Researcher: The target is a CBS domain-containing protein from Gammaproteobacteria: MKTLPLSKLDTADHLVTPQQFDDIDQDSPALSLMTDFRQHRPHAVGAAAPALGVARLMATEEVDSKLVVDHHRELIGLLTRERLSEQSLLVAQVTMGIDRESLTAADLMLPRNAMPALDYRDLERATVADLVATLQEAGEPYCLVRDQEHQQIRGLISMRELSERLHQQLSIKPKASVLKVLNQALN

The starting design is a 69-residue minibinder: MKREIVSKLIDLFIKYEKEFKEDFKEEWIEALKMLQPLVGDGKPLSKKEKKEFFKKLEELEEKVEKKRQ

Predicted complex (target, then binder):
Amino acid sequence: MKTLPLSKLDTADHLVTPQQFDDIDQDSPALSLMTDFRQHRPHAVGAAAPALGVARLMATEEVDSKLVVDHHRELIGLLTRERLSEQSLLVAQVTMGIDRESLTAADLMLPRNAMPALDYRDLERATVADLVATLQEAGEPYCLVRDQEHQQIRGLISMRELSERLHQQLSIKPKASVLKVLNQALN
Amino acid sequence: MKREIVSKLIDLFIKYEKEFKEDFKEEWIEALKMLQPLVGDGKPLSKKEKKEFFKKLEELEEKVEKKRQ
Repeated sequence: MKTLPLSKLDTADHLVTPQQFDDIDQDSPALSLMTDFRQHRPHAVGAAAPALGVARLMATEEVDSKLVVDHHRELIGLLTRERLSEQSLLVAQVTMGIDRESLTAADLMLPRNAMPALDYRDLERATVADLVATLQEAGEPYCLVRDQEHQQIRGLISMRELSERLHQQLSIKPKASVLKVLNQALN
Repeated sequence: MKREIVSKLIDLFIKYEKEFKEDFKEEWIEALKMLQPLVGDGKPLSKKEKKEFFKKLEELEEKVEKKRQ
């Protein structure tokens, strides 16, 4: 066994980031854009977490979303910056008739049954272009990746992260019928 | 049930954020207030009350879409 030599940094040495090595383009494999939960622990909060606390936590961690999990750590929803905005909090306060400080992550989240998902096997065969077109056409800023064969939630895809890594401003088509879906869910 | 309604209202607000913050702010807040008396006193929303609320939201969305052109 031999010891390795230690030295000191040079003032010219620079800290690097993954983006400096990123050569992703429209023809790249779509999987390169997935936040893979096999390699990255999901950013999660419990259902009962105070919404205002989660908002502060997300700002401190500089993250755009948190998975919401139950007491068994199973996914129940997704909480994003937009859903913690002043206006979203107002919607929840007025609709539920409770104080802002009493709102929880579960109160503001996009519930699991409303979250879009792609199958991992389909994603394996897709390009970045296919993925971008899919999310743009569906009007979805976020999408889960499921492995249906193994009943696993394998990852998360964010349109904002796609835009950053492609160095392109990507737009999302408006969903055609939000009120129609809501009306059907309540009837 | 309340959480499903809240989630969908947030979706609607996010879709039309600019218009509801600027041009239709009062109409949006009025629509939200239709839920406060129905929910705040602890009574469950009736099927009729839900239909009236959604009709109001549909009318509001139509006004917003006309403005967006």

Where do they meet?

Modeller: The binder's first helix lies against target residues from E82 to M96 and from A106 to P111. Both binder helices also meet a hydrophobic stretch that includes the target's L179, L182 and L186. All structures and binding outcomes here are computed predictions, with nothing measured experimentally.

Researcher: With the starting design as our reference, is there any binding benefit from I5K?

Modeller: None, it is a large predicted liability. The binder's I5, early in the first helix, rests against target L186, and with lysine there the binder has no reliable placement. A charged group is probably a poor partner for that leucine.

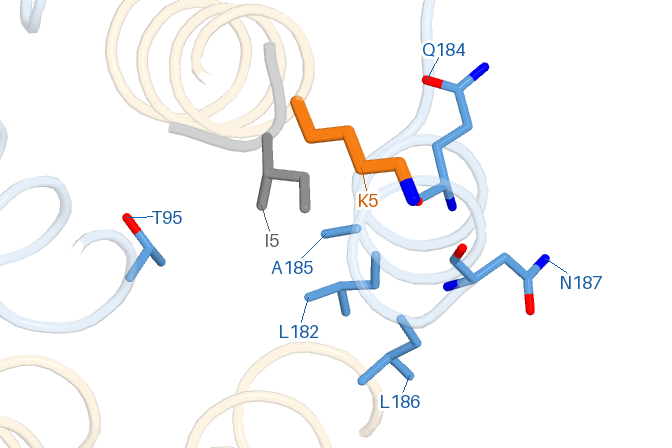
I5K near target L182 and L186, with the old side chain in gray, the new one in orange and target residues in blue. These views use one predicted model apiece and draw its polar contacts as dashes; only those that persist from model to model count as bonds in the text.

Researcher: My colleague thinks I5F binds more poorly than the reference. Is that true?

Modeller: Yes, the prediction agrees. Again the contact with target L186 gives way to an uncertain binding arrangement. Phenylalanine is hydrophobic too, so I infer that isoleucine's size and shape matter as well.

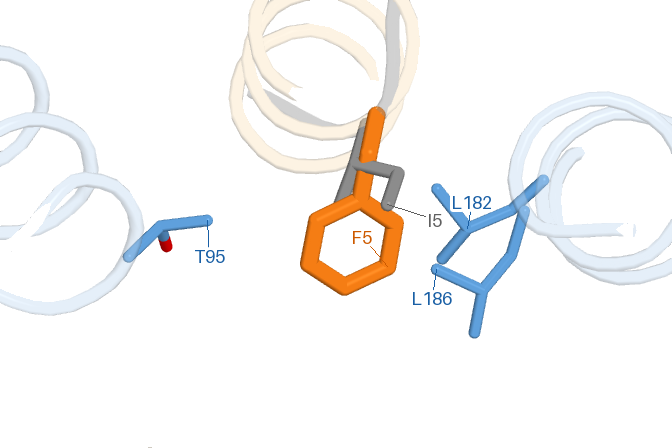
I5F with target T95, L182 and L186.

Researcher: Could G40K cost the binder some of its grip?

Modeller: No, the predicted grip tightens, and this variant becomes the reference. Glycine, at the far end of the first helix, has no steady partner, whereas lysine reaches target M96, plausibly using its long carbon chain. Binder Q36 also gains contact with target T95, while binder R3 loses its packing against target D107 but keeps their salt bridge.

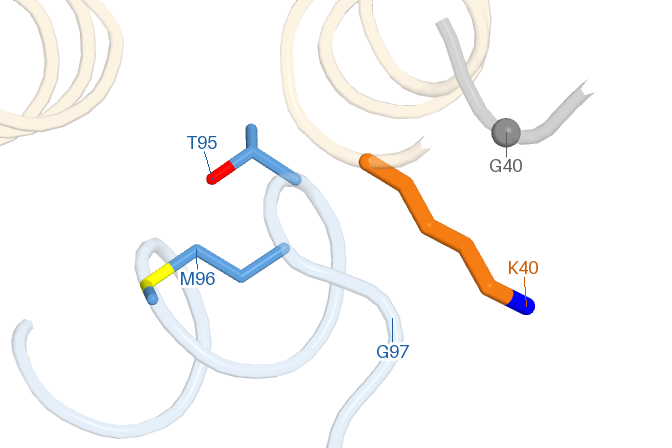
G40K beside target T95, M96 and G97, with the old binder overlaid on the new pose.

Researcher: Does the binder attach better after R3K?

Modeller: No, it is predicted to attach about as before, so R3 stays. Near the binder's N terminus, arginine touches target A106 and pairs with D107, while lysine holds neither. Binder E17 picks up target Q87, and binder K8 and Q36 lose some packing. The salt bridge appears dispensable in this setting.

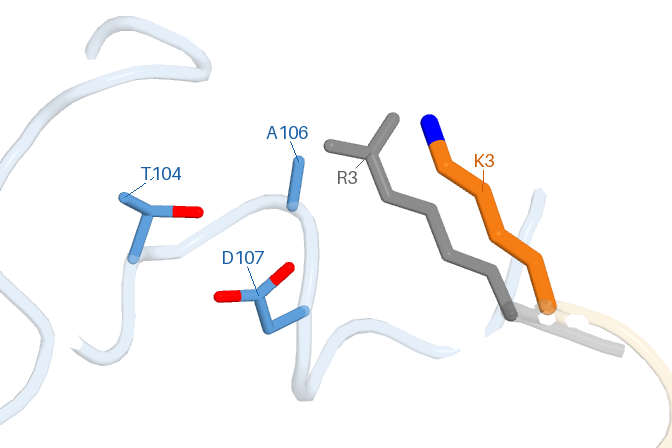
R3K with target T104, A106 and D107.

Researcher: Would you expect V39K to help the binder engage?

Modeller: No, I expect it to hinder engagement severely. Binder V39, late in the first helix, sits against target T95 and M96. Lysine finds no lasting contact, the binder shifts, and its L9 and L32 let go of target T95 and V94, respectively. A compact nonpolar side chain seems to seat this end of the helix.

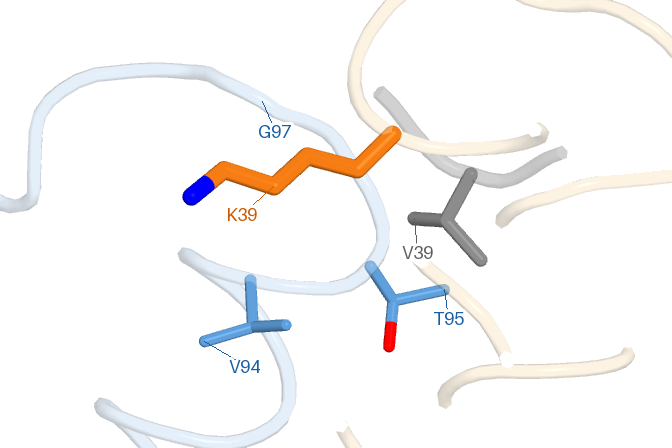
V39K near target V94, T95 and G97, with the old binder overlaid on the new pose.

Researcher: How does S7E stack up against the reference?

Modeller: Far behind in predicted binding. Binder S7, in the first helix, hydrogen-bonds to target R83, including through the backbone, and nestles against P111. The glutamate variant cannot be placed with confidence. Its charge could complement arginine, but the longer side chain may not fit.

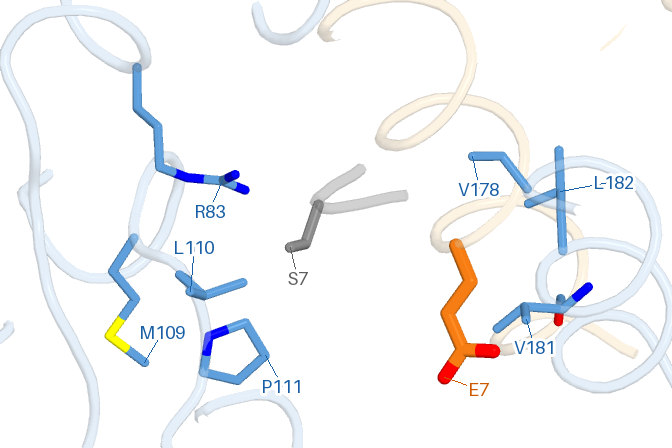
S7E near target R83 and P111, with the variant superimposed on the earlier design's pose.

Researcher: Any binding benefit from K15Y?

Modeller: No predicted benefit and no harm, so the reference stands. Binder K15, partway along the first helix, only grazes target A176. Tyrosine leans on target P174, and binder L35 gains target L186, but these added contacts bring no clear advantage.

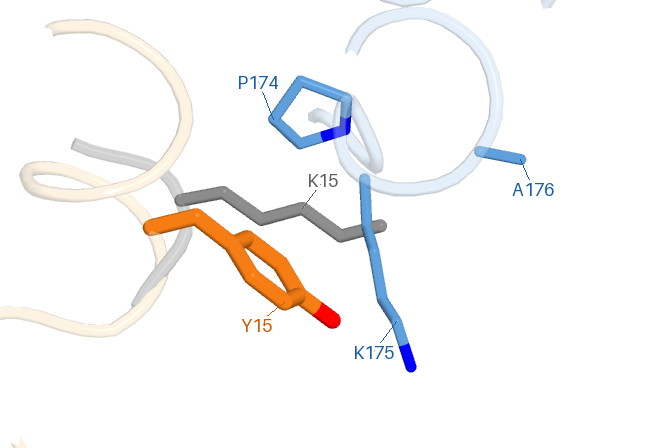
K15Y with target P174, K175 and A176.

Researcher: Is my colleague right to suspect that Q36Y weakens binding?

Modeller: Yes, and by a large predicted margin. Binder Q36, late in the first helix, hydrogen-bonds to the backbone of target V94 and lies against V94 and T95. With tyrosine, no dependable complex emerges. A bulky ring probably cannot reproduce the fit of that flexible amide.

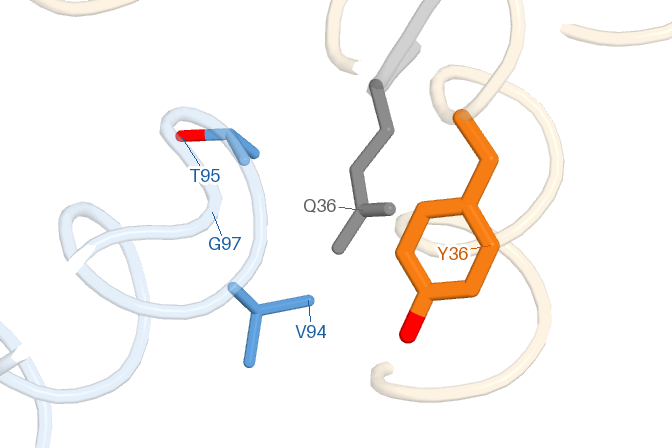
Q36Y near target V94, T95 and G97, with the variant superimposed on the earlier design's pose.

Researcher: Could K40L loosen the binder's grip?

Modeller: Yes, the modelled grip loosens. Leucine touches target M96 as lysine does, but binder Q36 no longer packs against target V94. Reaching M96 is apparently only part of the job, and lysine's flexibility and charged tip may better suit the edge of the site.

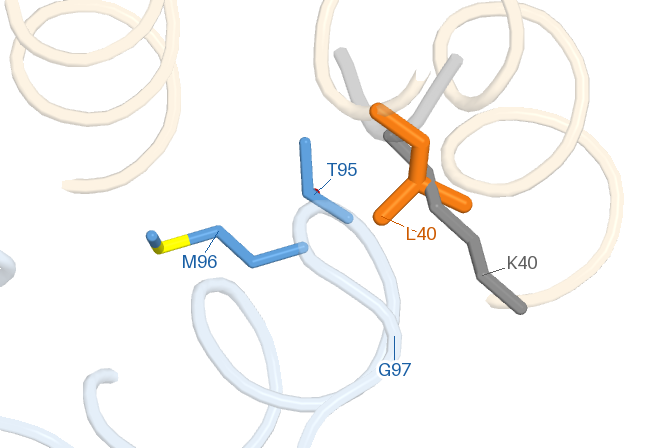
K40L with target T95, M96 and G97.

Researcher: And after K40W, does the binder attach better?

Modeller: No, it is predicted to attach less well, so K40 stays. Tryptophan keeps the contact with target M96, adds G97 and hydrogen-bonds to the T95 backbone. However, binder Q36 loses its packing on target V94 and T95. Both replacements for K40 disturb Q36, one helical turn away, which may outweigh any local gain.

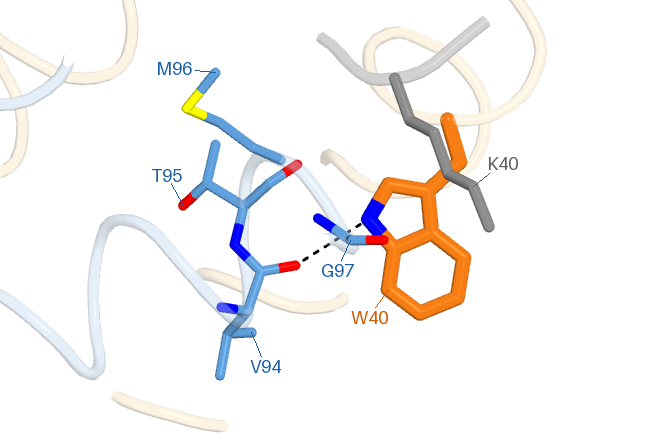
K40W with target V94, T95, M96 and G97.

Researcher: Would you expect S7D to help engagement?

Modeller: No, the prediction is that it hinders. Aspartate stays against target P111 and swaps serine's hydrogen bonds to R83 for a salt bridge. Meanwhile, binder R3 loses target A106 and D107, and binder V6 loses target A92. The new charge pair seems a poor trade for serine's close fit.

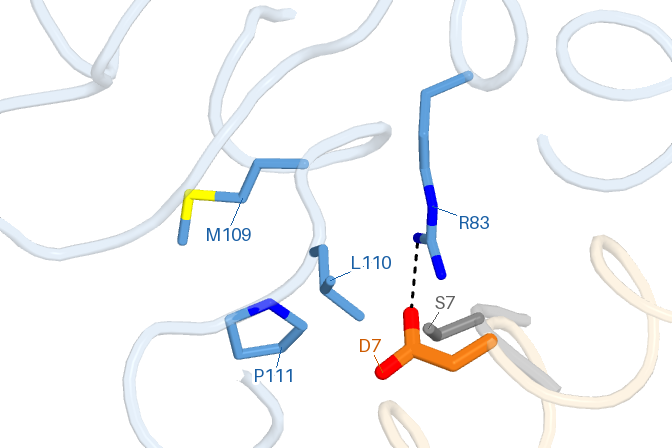
S7D with target R83, M109, L110 and P111.

Researcher: Where does S7I stand against the reference?

Modeller: Behind it in computed binding. Isoleucine also keeps target P111, but the hydrogen bonds to R83 vanish, and binder V6, L9 and I10 each lose some packing. A new hydrogen bond from binder R3 to the target's A106 backbone and contact between binder E17 and target Q87 do not compensate. Together, the substitutions here suggest a need for both small size and hydrogen bonding.

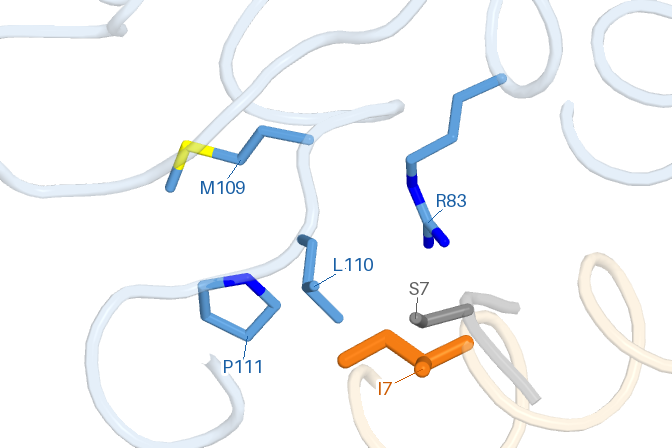
S7I with target R83, M109, L110 and P111.

Researcher: Does K15M bring any binding benefit?

Modeller: Yes, a predicted benefit, and it joins G40K in the reference. Where lysine merely brushes target A176, methionine settles against P174 and V178, and binder L9 gains target L182. A flexible, uncharged chain plausibly suits this nonpolar patch.

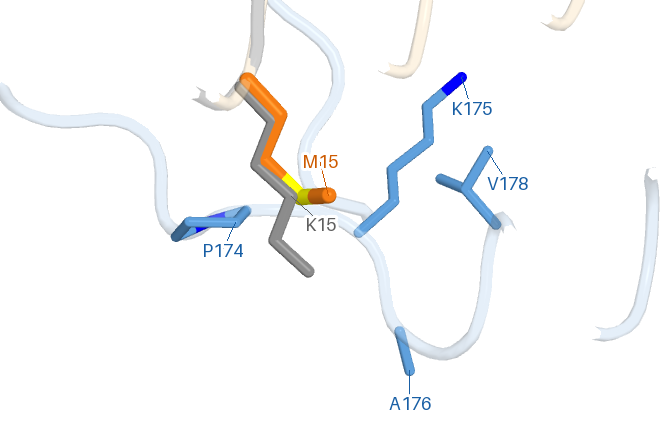
K15M with target P174, A176 and V178.

Researcher: My colleague expects F13N to bind more poorly than that reference. Do you agree?

Modeller: No, it is predicted to bind much more strongly, and it becomes the reference. In the first helix, binder F13 rests on target V91. Asparagine keeps that contact, adds target Q87 and hydrogen-bonds to S88. Binder E17 also gains a hydrogen bond to target S85, although binder L9 and I10 lose contact with target L182 and S88, respectively. These serines and the glutamine probably favor a small amide over a ring that cannot satisfy their polar groups.

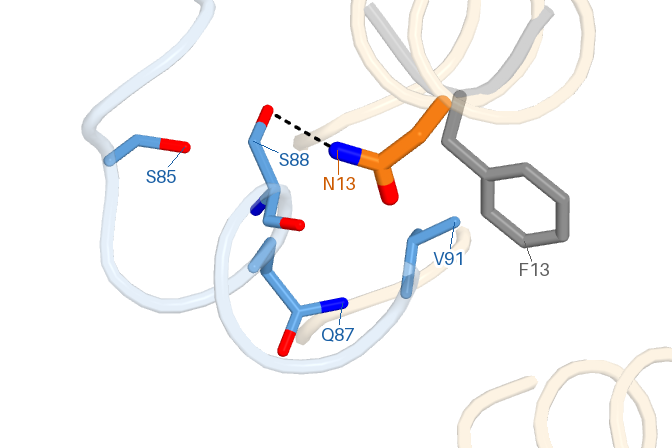
F13N with target S85, Q87, S88 and V91.

Researcher: Could M15V cost some grip?

Modeller: No, the predicted grip stays about as before, and M15 is retained. Valine touches target K175 in place of P174 and V178. Binder E19 forms a salt bridge with that lysine, and binder K8 and L9 gain packing while I5, I14 and L32 lose some. The changes may offset one another, so methionine's particular contacts do not look essential.

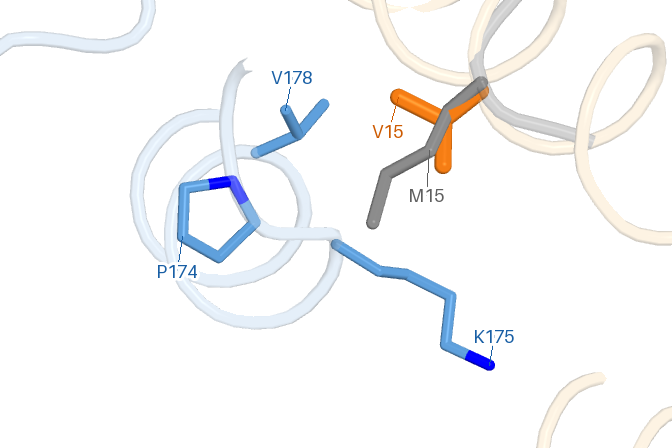
M15V with target P174, K175 and V178.

Researcher: Which design comes out best overall?

Modeller: The F13N/K15M/G40K variant, which has a confidently modelled interface and far better predicted binding than the start: MKREIVSKLIDLNIMYEKEFKEDFKEEWIEALKMLQPLVKDGKPLSKKEKKEFFKKLEELEEKVEKKRQ

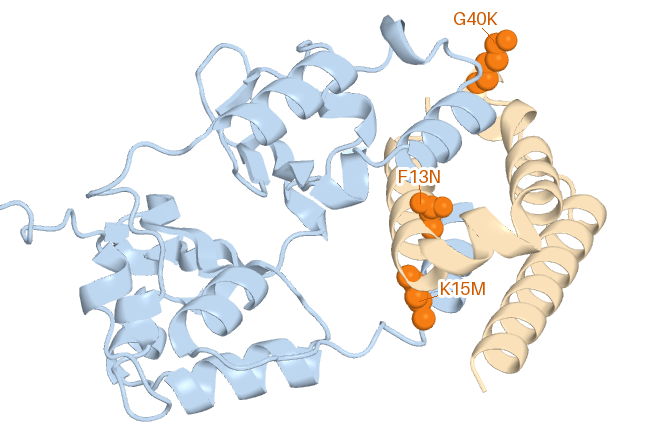
The whole final complex, with the target in pale blue, the binder in pale orange and the F13N/K15M/G40K side chains as orange spheres.

Researcher: What does this target want from a binder?

Modeller: The predictions favor compact hydrophobic side chains at binder positions 5 and 39, with isoleucine against target L186 and valine against target T95 and M96. The binder's second helix covers the target's L179, L182 and L186 with F53, F54 and L57, though no variant tests those positions.

They also favor well-fitted hydrogen bonds, from binder S7 to target R83, binder N13 to target S88, and binder Q36 to the target's V94 backbone. Lysine does best of the residues tried at binder position 40. Methionine or valine serves at 15, and arginine or lysine at 3.

In the binder, they argue against lysine at 5 or 39, aromatic rings at 5, 13, 36 or 40, glycine or leucine at 40, and larger replacements for serine at 7. A new contact is best judged together with what happens to the contacts around it.